Shaping a helical minibinder against an FmdE domain protein

The target was a formylmethanofuran dehydrogenase subunit E (FmdE) domain-containing protein from Thermoprotei, and the starting design was a 93-residue minibinder. All structures and changes in binding described here were computed, and none was confirmed by measurement.

Target sequence: MEEWSLRRLSLDEAAVFHGHLGPFLALGYRAGEIVVEILKPSSFNELKAVVRCPLKTPYSCFIDGVQCSTCCTVGKRTLEIVEGDGITLEVEGPRGGRLRLKVREEAFSKIRSTNKLEEAARWVLDAPLEALFEIL

Starting binder: SEAERARERAKELAEELLEITKELKRRFEANIGKFSPRDRRWLRHLDEKMLENIAKMRAAIAERDPKRARKYSELTKYMAATFLIMVKEAEAQ

The binder sat on the target with its second and third helices. From the second, Trp42 lay against target Ile38, Leu39, Gly96 and Gly97, His45 hydrogen-bonded to target Arg95 and the Ile38 backbone, and Asp39 formed a salt bridge with target Arg98. From the third, Tyr78, Met79, Ala81 and Thr82 covered a hydrophobic patch made of target Ile34, Ile38, Leu99, Leu129 and Ile135. Each design was made from the baseline, the best design up to that point, and replaced it only if predicted to bind better.

1. The Asp39→Ala, His45→Glu form of the binder was predicted to grip the target less tightly. On the second helix, Ala39 gave up the salt bridge to target Arg98, while Glu45 kept none of the histidine's contacts with target Ile38, Lys40 and Arg95. The pose shifted, and binder Trp42 lost its backbone hydrogen bond to target Arg95. Removing two sets of polar contacts at once probably loosened this helix.

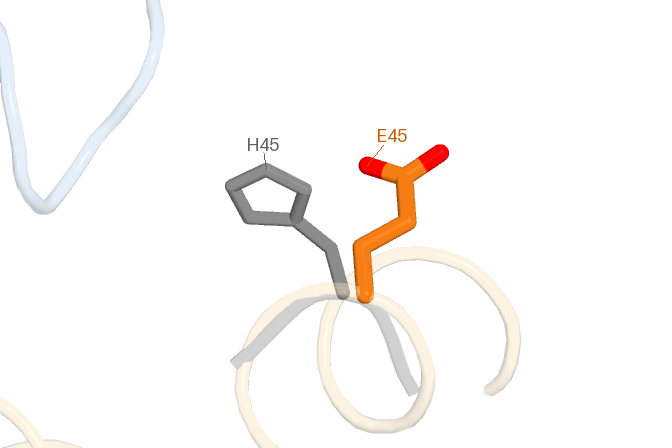
His45→Glu, with the old binder laid onto the new pose and no target residue near enough to draw; in close-ups the old side chain is gray, the new one orange and target residues blue. Here and below, any dashes link polar atoms that lie close in one sampled model; the discussion ignores those that don't recur across predictions.

2. Met79→Asp with Ile85→Thr was expected to weaken binding greatly. No reliable placement of the binder emerged. Both positions lie on the third helix, where Met79 had rested on target Ile38 and Ile85 had only grazed target Ile135 and Leu136. I suspect the aspartate more, since burying a carboxylate against an aliphatic surface is costly, but it was not tested alone.

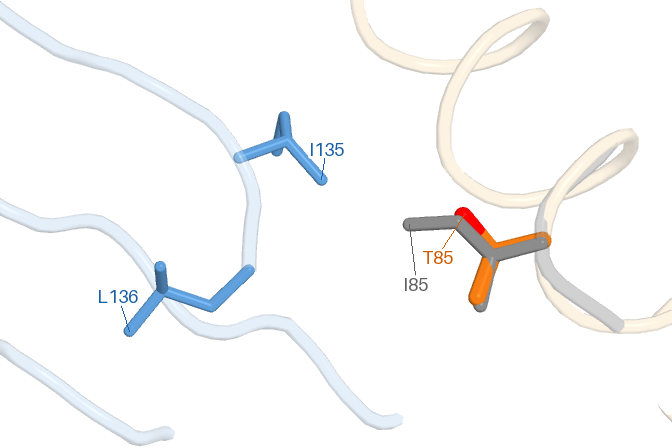
Ile85→Thr near target Ile135 and Leu136, with the variant laid onto the earlier pose.

3. The bottom line on Arg41→Tyr with Trp42→Thr was much poorer predicted binding. Again the complex could not be modelled with confidence. Binder Arg41 had merely brushed target Arg95, whereas Trp42 had spanned target Ile38, Leu39, Gly96 and Gly97. Glycines leave the backbone exposed for a flat ring to lie on, and a small, branched threonine would cover little of that surface.

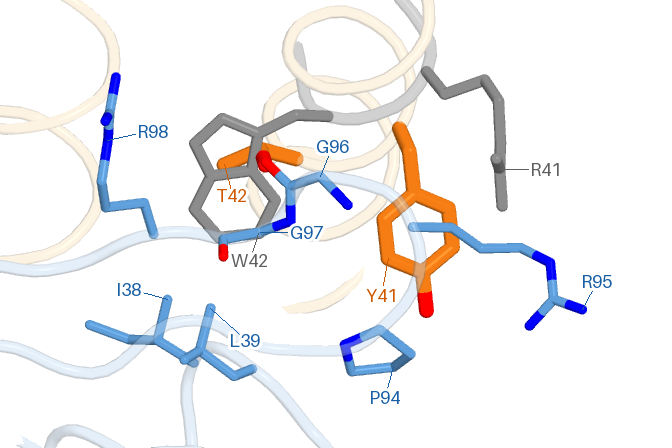
Trp42→Thr and Arg41→Tyr beside target Ile38, Leu39 and the stretch from Pro94 to Arg98.

4. With Trp42→His and Lys56→Thr, the binder appeared in the model to bind far less tightly. Its position on the target was uncertain. Lys56, further along the second helix, had made no consistent contact, so suspicion again fell on position 42. Histidine is aromatic but smaller and more polar than tryptophan, which suggests that this site needs the indole's breadth and hydrophobicity.

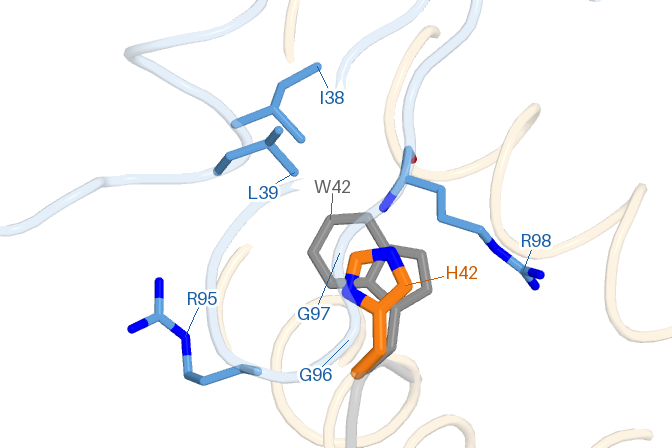
Trp42→His against target Ile38, Leu39 and Arg95 through Arg98.

5. Introduced together, Lys25→Arg and Thr82→Lys were a predicted improvement for binding. Position 25, on the first helix, made no steady target contact in either form. Thr82 had sat against target Leu99, while Lys82 only skimmed target Arg98, Leu99, Ile135 and Leu136. Binder Trp42 now reached Leu99 and binder Lys49 met target Lys40, although the salt bridge from binder Asp39 and the packing of binder Ala81 disappeared. These contacts do not clearly explain the gain. Both replacements entered the baseline.

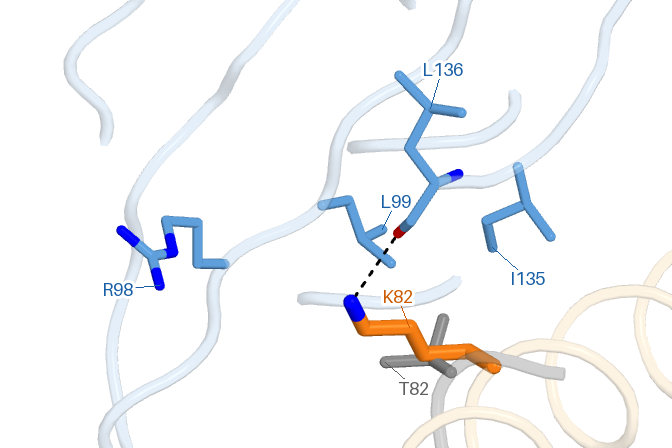
Thr82→Lys near target Arg98, Leu99, Ile135 and Leu136.

6. When Arg38→His and Lys82→Ile were introduced, the modelled complex was weaker. On paper both looked reasonable. Binder His38 kept the arginine's contact with target Gly96 without placing a full positive charge near target Arg98, and Ile82 packed against target Ile38, Leu99 and Ile135. However, binder Trp42 lost Leu99 and binder Lys49 lost target Lys40. The extra packing at position 82 may have come at the second helix's expense.

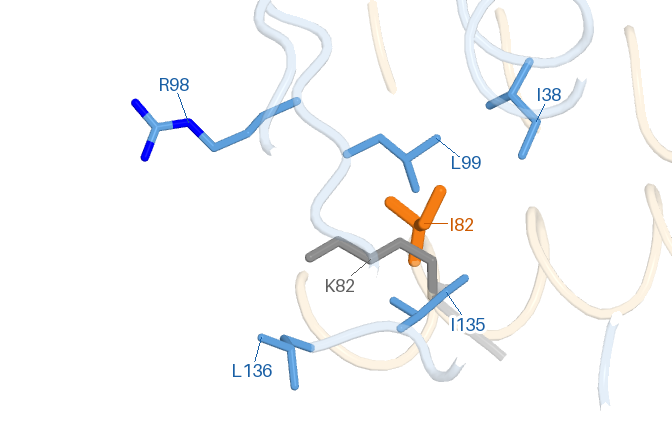
Lys82→Ile among target Ile38, Arg98, Leu99, Ile135 and Leu136.

7. The Lys56→Arg, Lys71→Met form was predicted to hold the target much less tightly. Where binder Lys56 had made no steady contact, Arg56 formed salt bridges with target Glu3 and Glu37, though it also approached target Lys40. On the third helix, Met71 lost the lysine's light contact with Glu37. Repulsion from Lys40 or the missing charge at position 71 may have mattered, but the contacts hardly account for so large a drop.

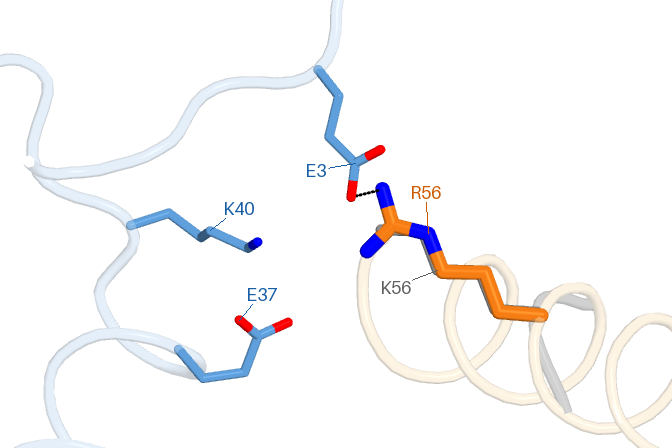
Lys56→Arg with target Glu3, Glu37 and Lys40.

8. Arg38→Lys with Leu75→Met was expected to weaken binding sharply. Binder Lys38 still lay on target Gly96. Met75, on the third helix, kept the leucine's contacts with target Ile34 and Glu37 and added Ile38, which binder Trp42 also gained. Nothing in these contacts explains the loss. Possibly the flexible methionine filled the site less well than a branched leucine, or the arginine's flat guanidinium was missed.

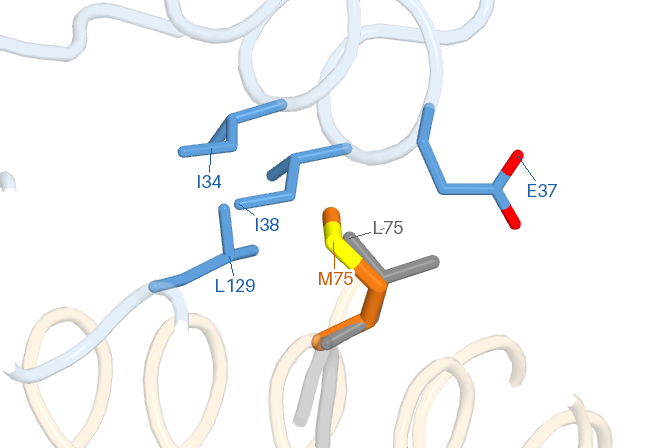
Leu75→Met against target Ile34, Glu37, Ile38 and Leu129.

9. For Arg38→Leu with Lys71→Glu, the verdict was far poorer predicted binding. No dependable pose was found. The first replacement removed the arginine lying on target Gly96, and the second put a negative charge where lysine had approached target Glu37. Repulsion there is a plausible cause, though every design that changed binder Arg38 had also lost ground.

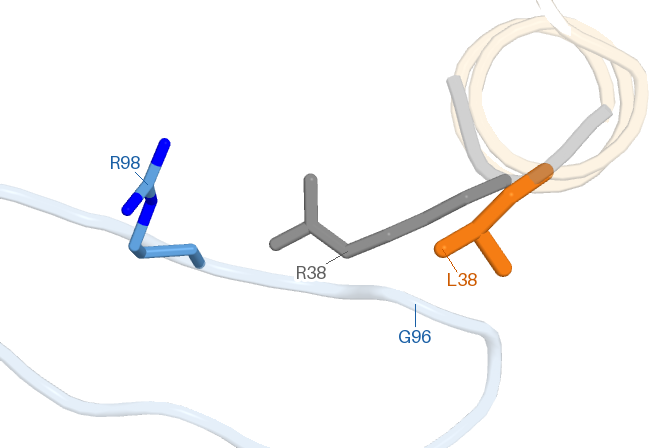
Arg38→Leu near target Gly96 and Arg98, with the variant laid onto the earlier pose.

10. With Lys71→Asn and Met79→Gly, the binder appeared, by prediction, to bind much less tightly. It found no well-defined position on the target. Asparagine took away the positive charge near target Glu37, and glycine removed the side chain covering target Ile38 while probably destabilizing the third helix. Like the earlier aspartate, glycine left that isoleucine without its hydrophobic partner at position 79.

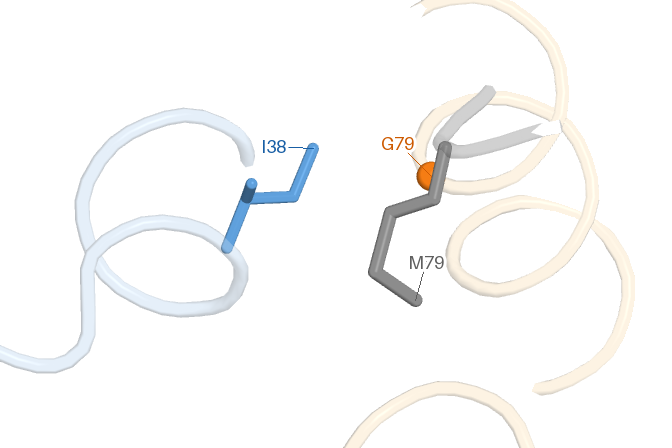
Met79→Gly opposite target Ile38.

11. Brought into this binder, His45→Phe and Tyr78→Leu were a computed gain for binding. Phe45 gave up the histidine's hydrogen bonds to target Ile38 and Arg95 and lay against Lys40 and Arg95, whose long aliphatic stems can suit an aromatic ring. Tyr78 had touched target Leu101, Leu129, Phe133 and Ile135 and hydrogen-bonded to the backbone of Leu129 and Phe133, whereas Leu78 packed only on Ile135. Binder Asp39 regained its salt bridge to target Arg98, and binder Lys49 left Lys40. The lost hydrogen bonds may barely have repaid the cost of shedding water, but neither replacement can take sole credit. Both were carried forward.

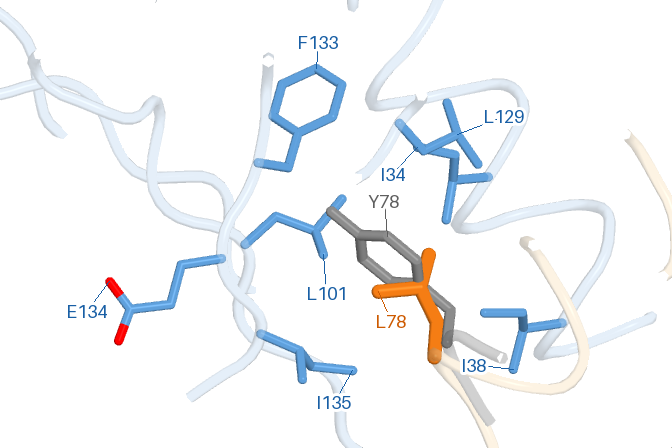
Tyr78→Leu among target Ile34, Ile38, Leu101, Leu129 and Phe133 through Ile135.

12. When Lys49→Asn and Ala59→Glu were introduced on the second helix, the predicted complex was tighter. Lys49 had no steady partner in the baseline, but Asn49 hydrogen-bonded to the backbone of target Ile38, as His45 once had. A short, neutral amide suits that role and avoids a positive charge near target Lys40. Position 59 stayed out of contact, and binder Lys77 lost its salt bridge to target Glu130. The new hydrogen bond was the likeliest contributor, and the pair joined the baseline.

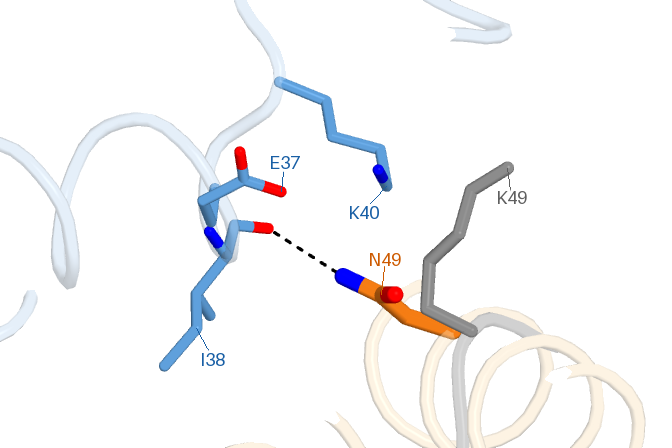
Lys49→Asn beside target Glu37, Ile38 and Lys40.

13. The Leu46→Tyr, Leu75→Ala form was predicted to grip the target far less tightly. The model could not settle on a pose. In the baseline, Leu75 rested on target Ile34, Glu37 and Ile38, while Leu46, on the second helix, just reached Ile38. Alanine probably left a gap over that target helix, and the bulky tyrosine may have added crowding.

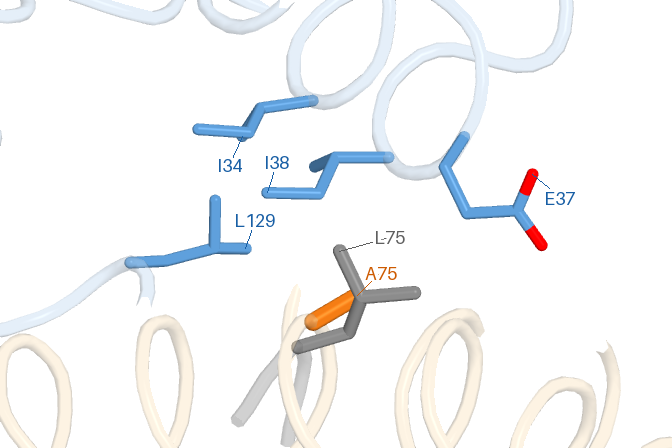
Leu75→Ala opposite target Ile34, Glu37, Ile38 and Leu129.

14. Arg68→Lys with Glu74→Gln, both on the third helix, was expected to weaken binding. Position 68 had no steady contact before or after. Gln74 still lay against target Pro128 and Leu129 but lost the glutamate's hydrogen bond to the Leu129 backbone, and binder Arg70 lost its bonds to the backbone of target Asp126 and Ala127. A carboxylate is a stronger acceptor than an amide, so Glu74 may have secured this whole edge.

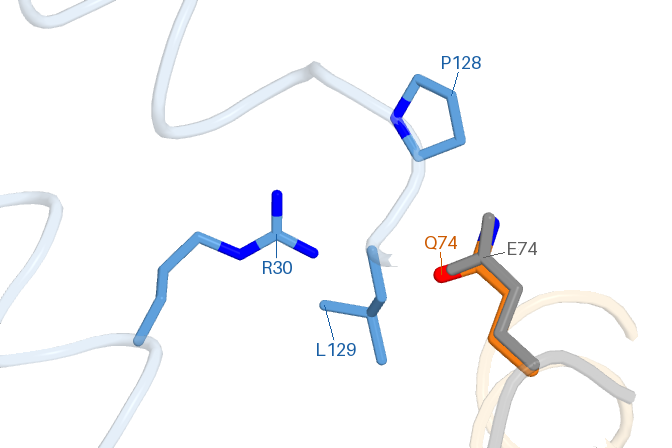
Glu74→Gln near target Arg30, Pro128 and Leu129.

15. The upshot of Lys77→Asn with Lys82→Leu was poorer predicted binding. Asn77 lost a marginal contact with target Glu130. Leu82 packed on target Leu99 and Ile135 but could not reproduce the lysine's hydrogen bond to the backbone of Leu136, the last residue of the target sequence. Binder Trp42 lost Leu99 and its backbone bond to target Arg95, and binder Asn49 lost its hydrogen bond too. As with isoleucine, a hydrophobic residue at 82 seemed to compete with the tryptophan for Leu99.

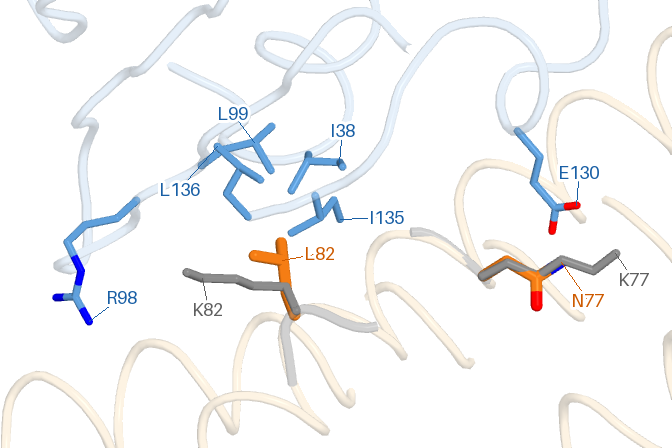
Lys82→Leu and Lys77→Asn with target Ile38, Arg98, Leu99, Glu130, Ile135 and Leu136.

16. With Leu75→Ala and Lys77→Glu, the binder was modelled as binding much less tightly. Ala75 scarcely reached target Ile34, Glu37 and Ile38, which the leucine had covered, and Glu77 lost the light contact with target Glu130, which would tend to repel it. Binder Glu74 gained a salt bridge to target Arg30, but binder Leu78 traded target Leu129 for Ile38, and binder Trp42 lost its backbone hydrogen bond. Both designs with Ala75 fell steeply, pointing to the missing leucine as a shared cause.

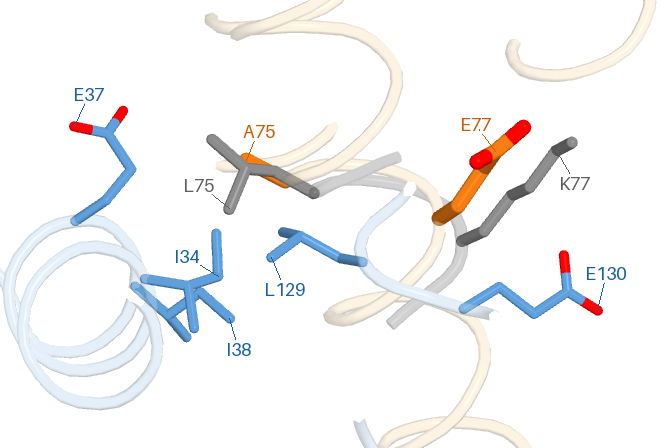
Leu75→Ala and Lys77→Glu with target Ile34, Glu37, Ile38, Leu129 and Glu130.

The best binder overall was design 12, carrying Lys25→Arg, His45→Phe, Lys49→Asn, Ala59→Glu, Tyr78→Leu and Thr82→Lys. It was predicted to bind far better than the starting design, with a confidently modelled interface.

Final binder: SEAERARERAKELAEELLEITKELRRRFEANIGKFSPRDRRWLRFLDENMLENIAKMREAIAERDPKRARKYSELTKLMAAKFLIMVKEAEAQ

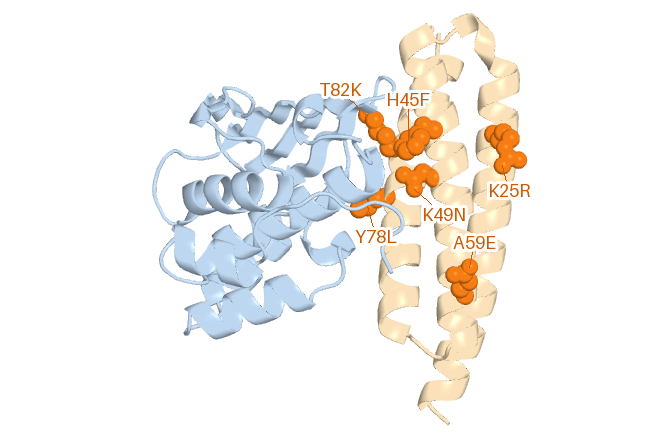
The final complex, with the target pale blue, the binder pale orange and side chains that differ from the start shown as orange spheres.

Although replacements were only ever tested in pairs, the predictions favored a hydrophobic center with a polar rim. The center wanted a broad tryptophan at binder position 42 over target Leu39, Gly96, Gly97 and Leu99, with phenylalanine at 45 against target Lys40 and Arg95. Binder Leu75, Leu78, Met79 and Ile85 supplied nonpolar cover for target Ile34, Ile38, Leu129 and Ile135.

At the rim, the favored side chains mostly bonded to target backbone: binder Asn49 to Ile38, Arg70 to Asp126 and Ala127, Glu74 to Leu129, and Lys82 to Leu136. The predictions also favored keeping binder Lys71, which ended in a salt bridge with target Glu37, and binder Arg38 on target Gly96, despite the nearby target Arg98. They argued against shrinking positions 42, 75 or 79, burying an acid at 79, neutralizing 74, removing the positive charge at 71 or making 82 hydrophobic. Extra contacts alone were no guarantee of better predicted binding.